Variants of an antibody Fv against a YdhG-like domain-containing protein

The target is a YdhG-like domain-containing protein: MPKATAHLDQSGAPAMIDQRIAELSGWRGETLAHIRKLILSADAAIVEEFKWNQPVWSLQGIICTGEAYKAAIKTTFPKGASLEDPAGLFNSSLEGNVRRAIDFREGEGFDETAFIGLIRAAIALNAAGKTK

The starting Fv, with each chain numbered sequentially: VH: QVQLVQSGAEVKKPGASVKVSCKASGYTFTNYLINWVRQAPGQGLEWMGWIIPGDNQGNYAQKVQGRVTMTADTSTSTAYMDLRSLRSDDTAVYYCARLYSLFSKDSTDVWGQGTTVTVSS VL: DIVMTQTPLSLSVTPGQPASISCKSSQSLTVGNVSLYLYWYLQKPGQPPQLLIYKASKRASGVPDRFSGSGSGTDFTLKISRVEAEDVGIYYCMQDLKLPDTFGQGTKVEIK

Modelled complex:
């Protein structure tokens, strides 16, 4: 049994996300790392998971995922259609009934403050569902 | 030009509260976090927390243990830091700052001039 | 908390000579093979801090090229190739990879 794999399994999802970021060279790795930092800064209770071969962030349900594509990093919000998005961050999966996504592309800045706000709104939506 | 201008020096007794203001100009106030950093006399820099203007929710350093509230008034582009139950070791220069952000369009920090708060009996 | 440890805490430099400051973090700051969240600040006497270096090695706007940053993992270095009188002050490393943001203790640079 590989020692690194067993050690990585004991460390859980944060170590698996570290490894994914390291595997992504250049701007995709930097972008995914930065998105992760912003997500975790929104609430100290956010739990990192690694599901469907990608990062997942959860608090009382899934907040969003972080999937790497060849030309983008995509965050998918499973309940995104129910979130107000006053800054217009959602730019993908716009035809979905429930999910929305943000494609982050090389060289494009984004409104980081609005992104943290969107994460907090997703957390609040999860909490409202869980307390029932 | 981007500026953060802070309120003037304060002298307080232990157990009192202080509220430092930080007025922003020259940029879109709601697009950037406001951080608060303090520096005790002869000491290094200590991050206290940040606030998102408009939602008045802050992330606070554990070291200020529920004694701090950071708020912002978007109508006046002014951030506030309210520190309660003051102790003598809260004597410091308090800075507000719009710190560098990797993916924002502006790659430079902006700091206020500092507000000296002296806590003495 | 990530602890940032600077050495030396004080440095006295003859004008025109190089200076070197070390910063060690209690946890690795390497992300995707780069150190995105390691910064260097200078606080000149009577002034607020100013950003010198971001991403461990990138100079902020307006910073002279005599300042350079390097390092990865837990070990980082700021170098001043030729110290000038305007470089006097306290130098801080800082990380914002994980909250809370933390600074090193500072390195006071003086001209002797």
């Amino acid at each position: 049994m590989p020692k690194a794999t067993a050690h990585l399994d004991q460390s859980g999802a944060p170590a698996m996300i570290d490894q994914r970021i390291a595997e992504l060279s250049g701007w995709r790795g930097e972008t995914l790392a930065h998105i992760r930092k912003l997500i975790l800064s929104a609430d100290a209770a956010i739990v990192e998971e690694f599901k469907w071969n990608q990062p997942v962030w959860s608090l009382q349900g899934i907040i969003c995922t972080g999937e790497a594509y060849k030309a983008a990093i995509k965050t998918t919000f499973p309940k995104g259609a129910s979130l107000e998005d006053p800054a217009g961050l959602f730019n993908s999966s716009l035809e979905g009934n429930v999910r929305r996504a943000i494609d982050f592309r090389e060289g494009e800045g984004f409104d980081e403050t609005a992104f943290i706000g969107l994460i907090r709104a997703a957390i609040a939506l999860n909490a409202a569902g869980k307390t029932k | 030009q981007v500026q953060l201008v802070q309120s003037g020096a304060e002298v307080k007794k232990p157990g009192a509260s202080v509220k430092v203001s930080c007025k922003a100009s020259g940029y879109t106030f709601t697009n950037y976090l406001i951080n608060w950093v303090r520096q005790a006399p002869g000491q290094g820099l200590e991050w206290m927390g940040w606030i998102i203007p408009g939602d008045n929710q802050g992330n606070y350093a554990q070291k200020v243990q529920g004694r701090v509230t950071m708020t912002a008034d978007t109508s006046t582009s002014t951030a506030y830091m309210d520190l309660r139950s003051l102790r003598s070791d809260d004597t410091a220069v308090y800075y507000c700052a719009r710190l560098y952000s990797l993916f924002s369009k502006d790659s430079t920090d902006v700091w206020g001039q500092g507000t000296t708060v002296t806590v003495s009996s | 908390d990530i602890v940032m440890t600077q050495t030396p805490l004080s440095l006295s430099v003859t004008p025109g000579q190089p200076a070197s400051i070390s910063c060690k973090s209690s946890q690795s700051l390497t992300v995707g093979n780069v150190s995105l969240y390691l910064y260097w600040y200078l606080q000149k006497p009577g002034q607020p801090p100013q950003l010198l270096i971001y991403k461990a090695s990138k100079r902020a706007s307006g910073v002279p090229d005599r300042f350079s940053g390097s390092g990865s993992g837990t070990d980082f270095t700021l170098k001043i190739s030729r110290v000038e009188a305007e470089d006097v002050g306290i130098y801080y490393c800082m990380q914002d990879l994980k909250l809370p943001d933390t600074f090193g203790q500072g390195t006071k640079v003086e001209i002797k």

All structures and outcomes here are computed predictions rather than measurements, and real binding may differ.

Variant 1. Heavy Q57H in CDR-H2 and heavy F103V in CDR-H3 are together predicted to be severely damaging. In the starting design, heavy Q57 rests against target R120, while heavy F103 lies against target T31, H34 and F110 and hydrogen bonds through its backbone to target E112. The variant cannot be placed reliably on the target, so its contacts are unknown. Valine is probably too short to fill the space of the aromatic ring, although the histidine may share the blame. The starting design remains the parent sequence.

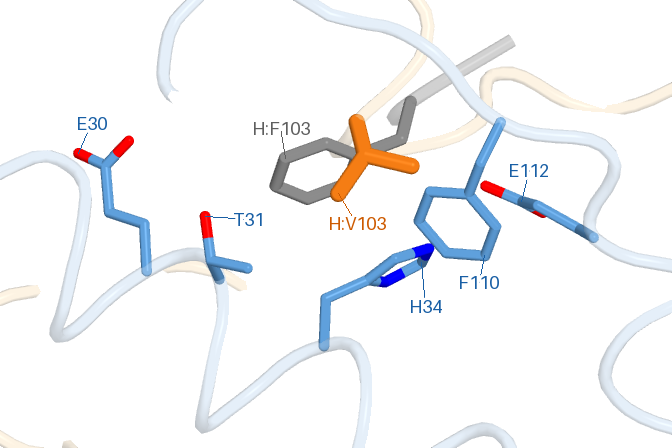
Heavy F103V is shown with the old side chain in gray, the new one in orange and target E30, T31, H34, F110 and E112 in blue. Each close-up shows one of several predicted models, with close polar atoms joined by dashes; only those that persist from model to model count as bonds in the text.

Variant 2. Light D101Y, in CDR-L3, is expected to help. The aspartate has no lasting contact with the target, whereas the tyrosine just reaches target K37. Elsewhere, the backbone of heavy L33 gains a hydrogen bond to target T113, and heavy W50 loses its packing against target I116. So faint a touch on the lysine explains little, and the benefit may come from a small shift in how the Fv sits. The change enters the parent sequence.

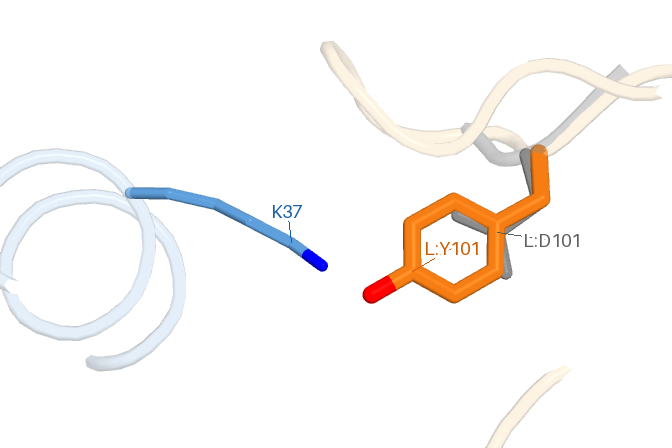
Light D101Y is shown with target K37.

Variant 3. In CDR-L1, light L36R is predicted to be tolerated, with no net gain. The leucine leans on target E30, in a helix. Arginine could in principle pair with that glutamate, but it finds no stable partner, while heavy F103 picks up packing against target E112. Placing opposite charges near each other does not ensure a salt bridge. The parent sequence keeps its leucine.

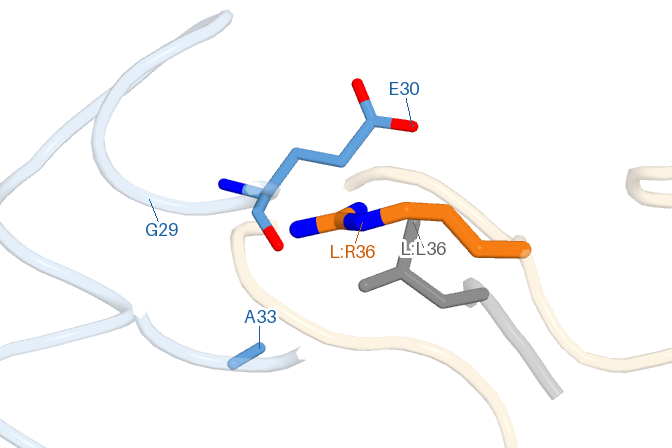
Light L36R is shown with target G29, E30 and A33.

Variant 4. Heavy Q57E is expected neither to help nor to hurt. In the parent sequence, the glutamine lies along target R120 and hydrogen bonds to it through the backbone. Glutamate replaces these interactions with a salt bridge to the same arginine. The trade may be even because burying charged groups costs them favorable interactions with water. The change is not carried forward.

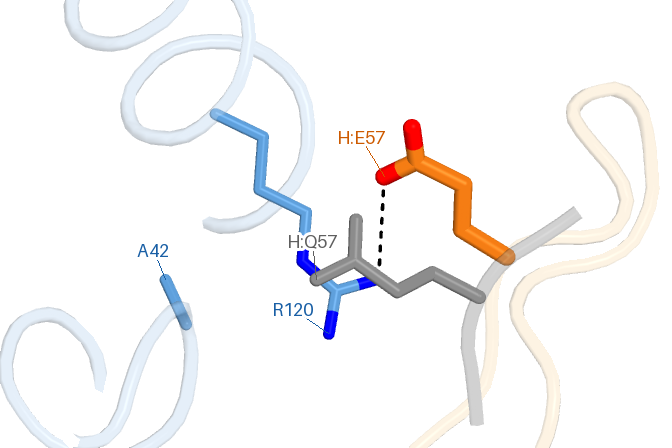
Heavy Q57E appears with target A42 and R120.

Variant 5. Combining heavy T30N in CDR-H1 with heavy D55W in CDR-H2 is predicted to be neutral. Heavy residue 30 only grazes target T113 in either form. Heavy D55 makes marginal contact with target R120, and the tryptophan settles instead against target A114 and G117, whose small size leaves room for a ring. Heavy L33 also gains packing on target I116, and the backbone of heavy G58 bonds to target R120. The contacts do not explain why these additions bring no benefit, and neither change is kept.

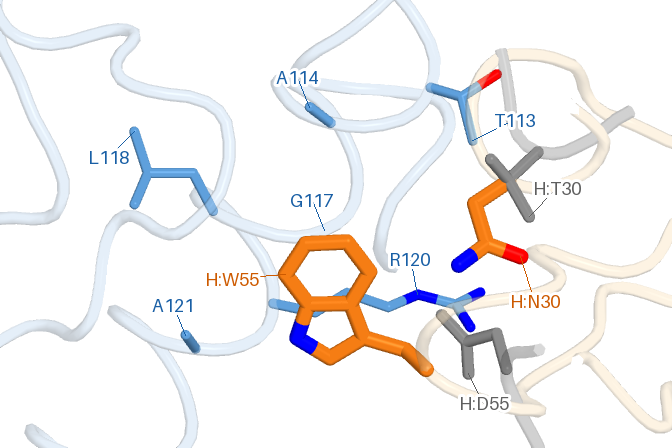
Heavy D55W and T30N are shown with target T113, A114, G117 and R120.

Variant 6. Heavy W50I in CDR-H2, made with light N33Y in CDR-L1, is expected to hurt badly. Both original residues have only slight contacts, heavy W50 with target S41 and R120, and light N33 with target A22. The variant yields no dependable model of the complex. The tryptophan may support the neighboring loops, or the tyrosine may crowd the edge of the site, but the effects cannot be separated. The parent sequence stands.

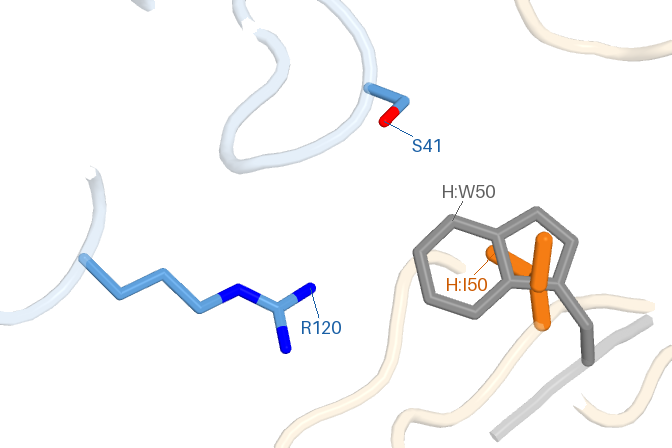
Heavy W50I is drawn with target S41 and R120.

Variant 7. Heavy D55Y is predicted to be tolerated without being advantageous. The aspartate's glancing contact with target R120 gives way to a ring lying over target G117. Heavy L33 again gains packing against target I116, and light Y37 adds a hydrogen bond to the backbone of target H34. As with tryptophan, this stretch of helix seems to accept an aromatic residue without rewarding it. The aspartate stays.

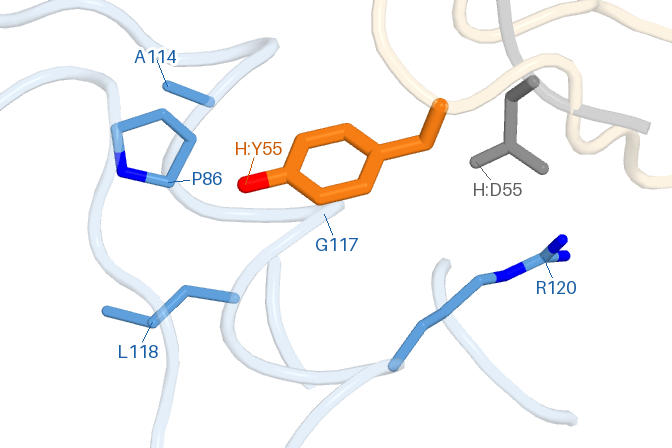
Heavy D55Y is shown with target P86, A114, G117, L118 and R120.

Variant 8. The neighboring CDR-H1 changes heavy N31S and Y32H are predicted to be advantageous as a pair. Before and after, the backbone of heavy residue 31 hydrogen bonds to target T113, and heavy residue 32 brushes the same threonine. The contacts therefore do not account for the gain. Smaller side chains might let the loop sit more comfortably against the helix, but neither change can be credited alone. Both join the parent sequence.

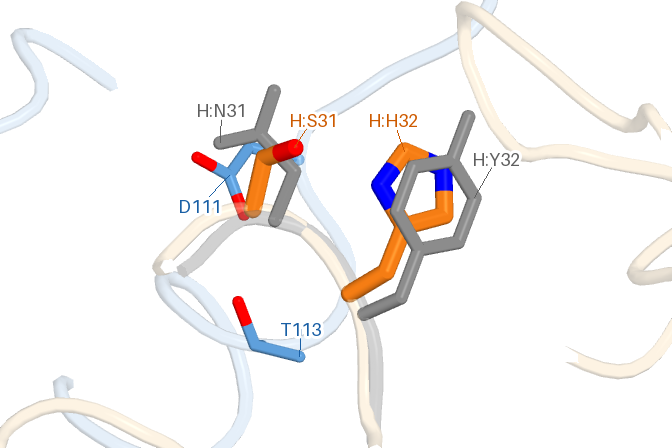
Heavy N31S and Y32H appear with target D111 and T113.

Variant 9. Heavy N59D, in CDR-H2, is expected to hurt. The asparagine sits just within reach of target S41 and R120, while the aspartate holds no consistent contact. New packing of light D96 against target K37 does not compensate. Asparagine can donate a hydrogen bond, as it does to the backbone of target S41 in the starting design, and charged aspartate cannot. That loss may outweigh any attraction to the arginine. The asparagine is retained.

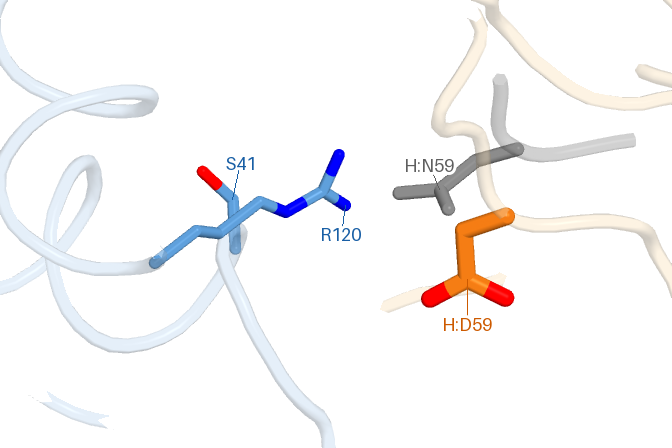
Heavy N59D is shown with target S41 and R120.

Variant 10. Heavy S31G is predicted to make no appreciable difference. Glycine preserves the hydrogen bond to target T113, which comes from the binder's backbone and needs no side chain. Asparagine, serine and glycine all make this bond, suggesting that the path of the loop matters most here. Serine stays in the parent sequence.

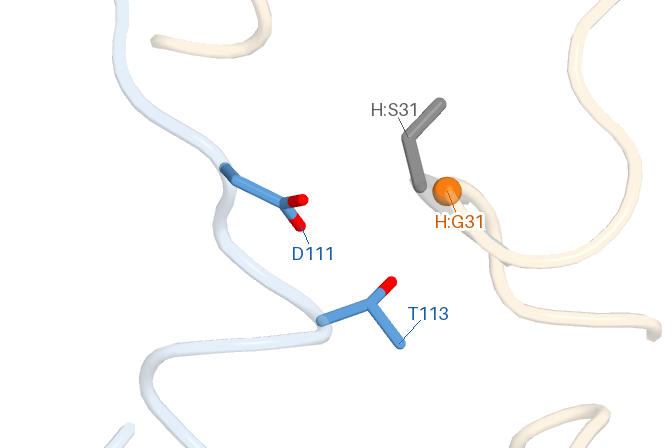
Heavy S31G is drawn with target D111 and T113.

Variant 11. Together, heavy S104K in CDR-H3 and light L36G are predicted to be damaging. Where the serine only skims target F110 and E112, the lysine forms a salt bridge with target D111 and rests on target E112. The glycine, however, gives up the leucine's packing on target E30. Hydrogen bonds also disappear between heavy S31 and target T113 and between light Y37 and target H34. Light L36R loses the same packing without harm, so the cost may lie in a wider disturbance, caused by a more flexible CDR-L1, the longer lysine or both. Neither change is kept.

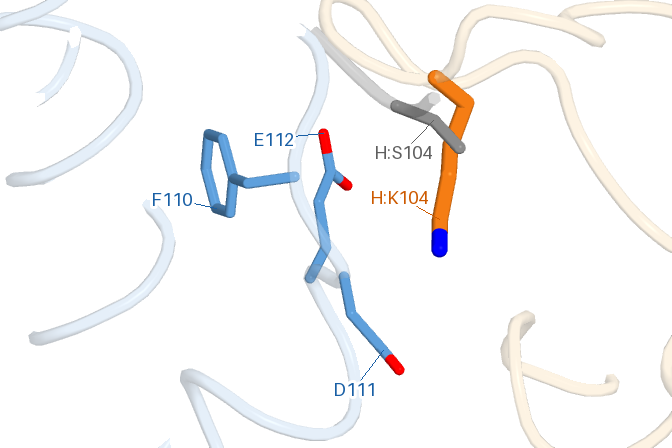
Heavy S104K is shown with target F110, D111 and E112.

Variant 12. Heavy I52N, in CDR-H2, is expected to help greatly. Isoleucine offers only nonpolar contact with target T113 and I116. Asparagine stays against T113, gives up I116 and adds a hydrogen bond to the backbone of the threonine. A likely reason for the gain is that the amide satisfies a backbone carbonyl to which a hydrocarbon side chain cannot bond. The parent sequence takes up this change.

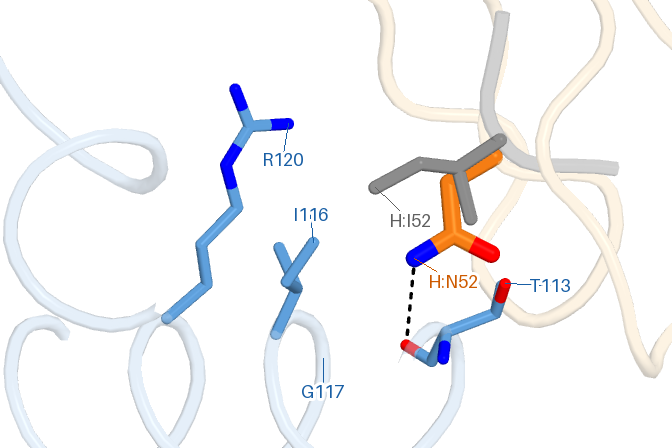
Heavy I52N appears with target T113, I116, G117 and R120.

Variant 13. In CDR-L3, light D96Y is predicted to be tolerated but no better. It removes the salt bridge to target K37 while keeping the backbone hydrogen bond to that lysine. Light Y101 now presses against target K37, light Y37 bonds to the backbone of target H34, and the backbone of heavy T30 bonds to target T113. In exchange, heavy L33 loses its bond to target T113, and heavy L102 loses its hold on target H34 and E112. Gains and losses appear to cancel, and the aspartate remains.

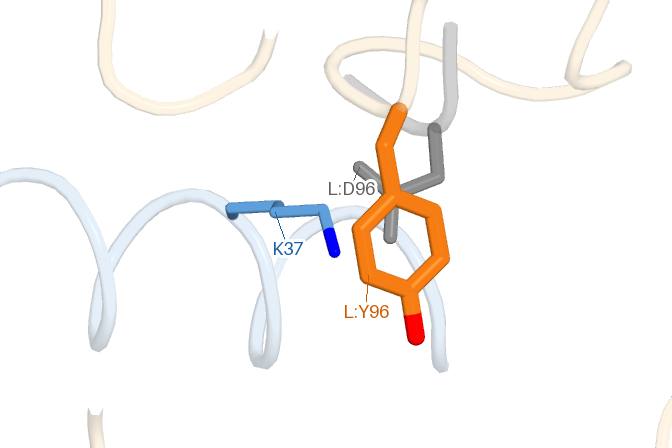
Light D96Y is shown with target K37.

Variant 14. Pairing heavy P53I in CDR-H2 with light Y101D is predicted to be highly damaging. Heavy residue 53 stays at the fringe of target T113, while light residue 101 loses its faint contact with target K37. Light V31 also loses packing on target A33, although heavy S31 gains a hydrogen bond to target D111. Undoing the helpful change of variant 2 probably contributes, and removing proline may loosen the loop beside heavy N52, but their shares are unknown. The parent sequence is unchanged.

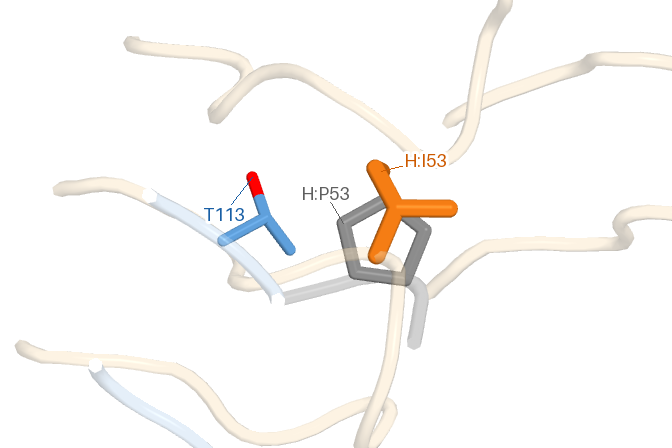
Heavy P53I is drawn with target T113.

Variant 15. Heavy H32Y and L33D, both in CDR-H1, are expected to hurt. The histidine only brushes target T113, whereas the restored tyrosine bonds to it through the backbone. The aspartate keeps the leucine's backbone bond and packing with that threonine and adds a side-chain hydrogen bond. Heavy S31 gains a bond to target D111, heavy Q57 settles against target R120, and heavy N59 switches its bond from the backbone of target S41 to target R120. These mostly added contacts do not explain the decline. It may reflect a partly buried charge near acidic target D111 and E112, or the partial reversal of variant 8. Neither change is adopted.

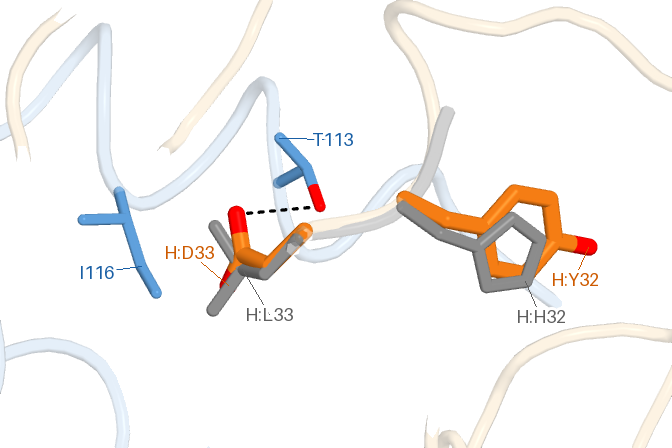
Heavy L33D and H32Y are shown with target T113 and I116.

The best design overall is variant 12, which carries heavy N31S, Y32H and I52N with light D101Y. It is predicted to be far better than the starting design, and its interface is modelled with confidence.

Its sequence is: VH: QVQLVQSGAEVKKPGASVKVSCKASGYTFTSHLINWVRQAPGQGLEWMGWINPGDNQGNYAQKVQGRVTMTADTSTSTAYMDLRSLRSDDTAVYYCARLYSLFSKDSTDVWGQGTTVTVSS VL: DIVMTQTPLSLSVTPGQPASISCKSSQSLTVGNVSLYLYWYLQKPGQPPQLLIYKASKRASGVPDRFSGSGSGTDFTLKISRVEAEDVGIYYCMQDLKLPYTFGQGTKVEIK

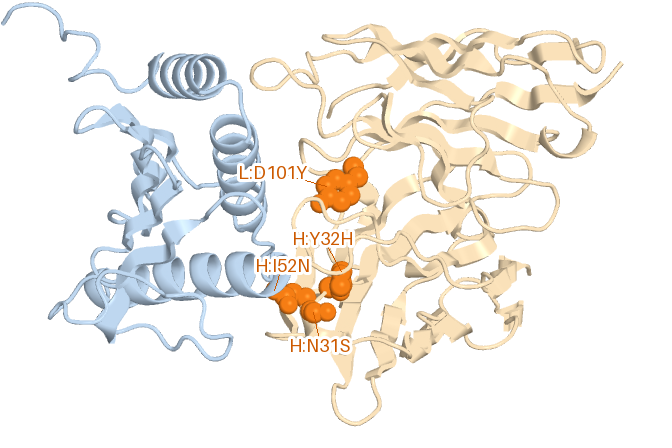
The whole final complex is shown with the target in pale blue, the binder in pale orange and the side chains that differ from the start as orange spheres.

Against this target, the predictions favor well-placed hydrogen bonds around target E112 and T113. The backbones of heavy S31 and L33 engage the threonine, while the hydroxyl of heavy S101 and the backbones of heavy L102 and F103 engage the glutamate. The clearest side-chain preferences are neutral amides at heavy 52 and 59, which bond to the backbone of target T113 and S41 respectively, and tyrosine over aspartate at light 101. Serine and histidine at heavy 31 and 32 are favored as a pair.

Along the helix from target E30 to S41, the favored design uses an aromatic ring at heavy 103, nonpolar side chains at heavy 102 and light 31, 34 and 99, and light Y37 against target H34 and K37. Light K55 and D96 pair with target E30 and K37 respectively, although the latter salt bridge appears replaceable. Most of these positions are not varied alone, so their roles rest on modelled contacts.

The predictions argue against aspartate at heavy 59. With less certainty, because the changes come in pairs, they also disfavor shrinking heavy F103 or W50, replacing heavy P53, adding charge at heavy 33 or 104, and placing tyrosine at light 33 or glycine at light 36. Extra aromatic bulk at heavy 55 and a new salt bridge at heavy 57 bring no expected benefit, so an added contact is not in itself a reason to keep a change.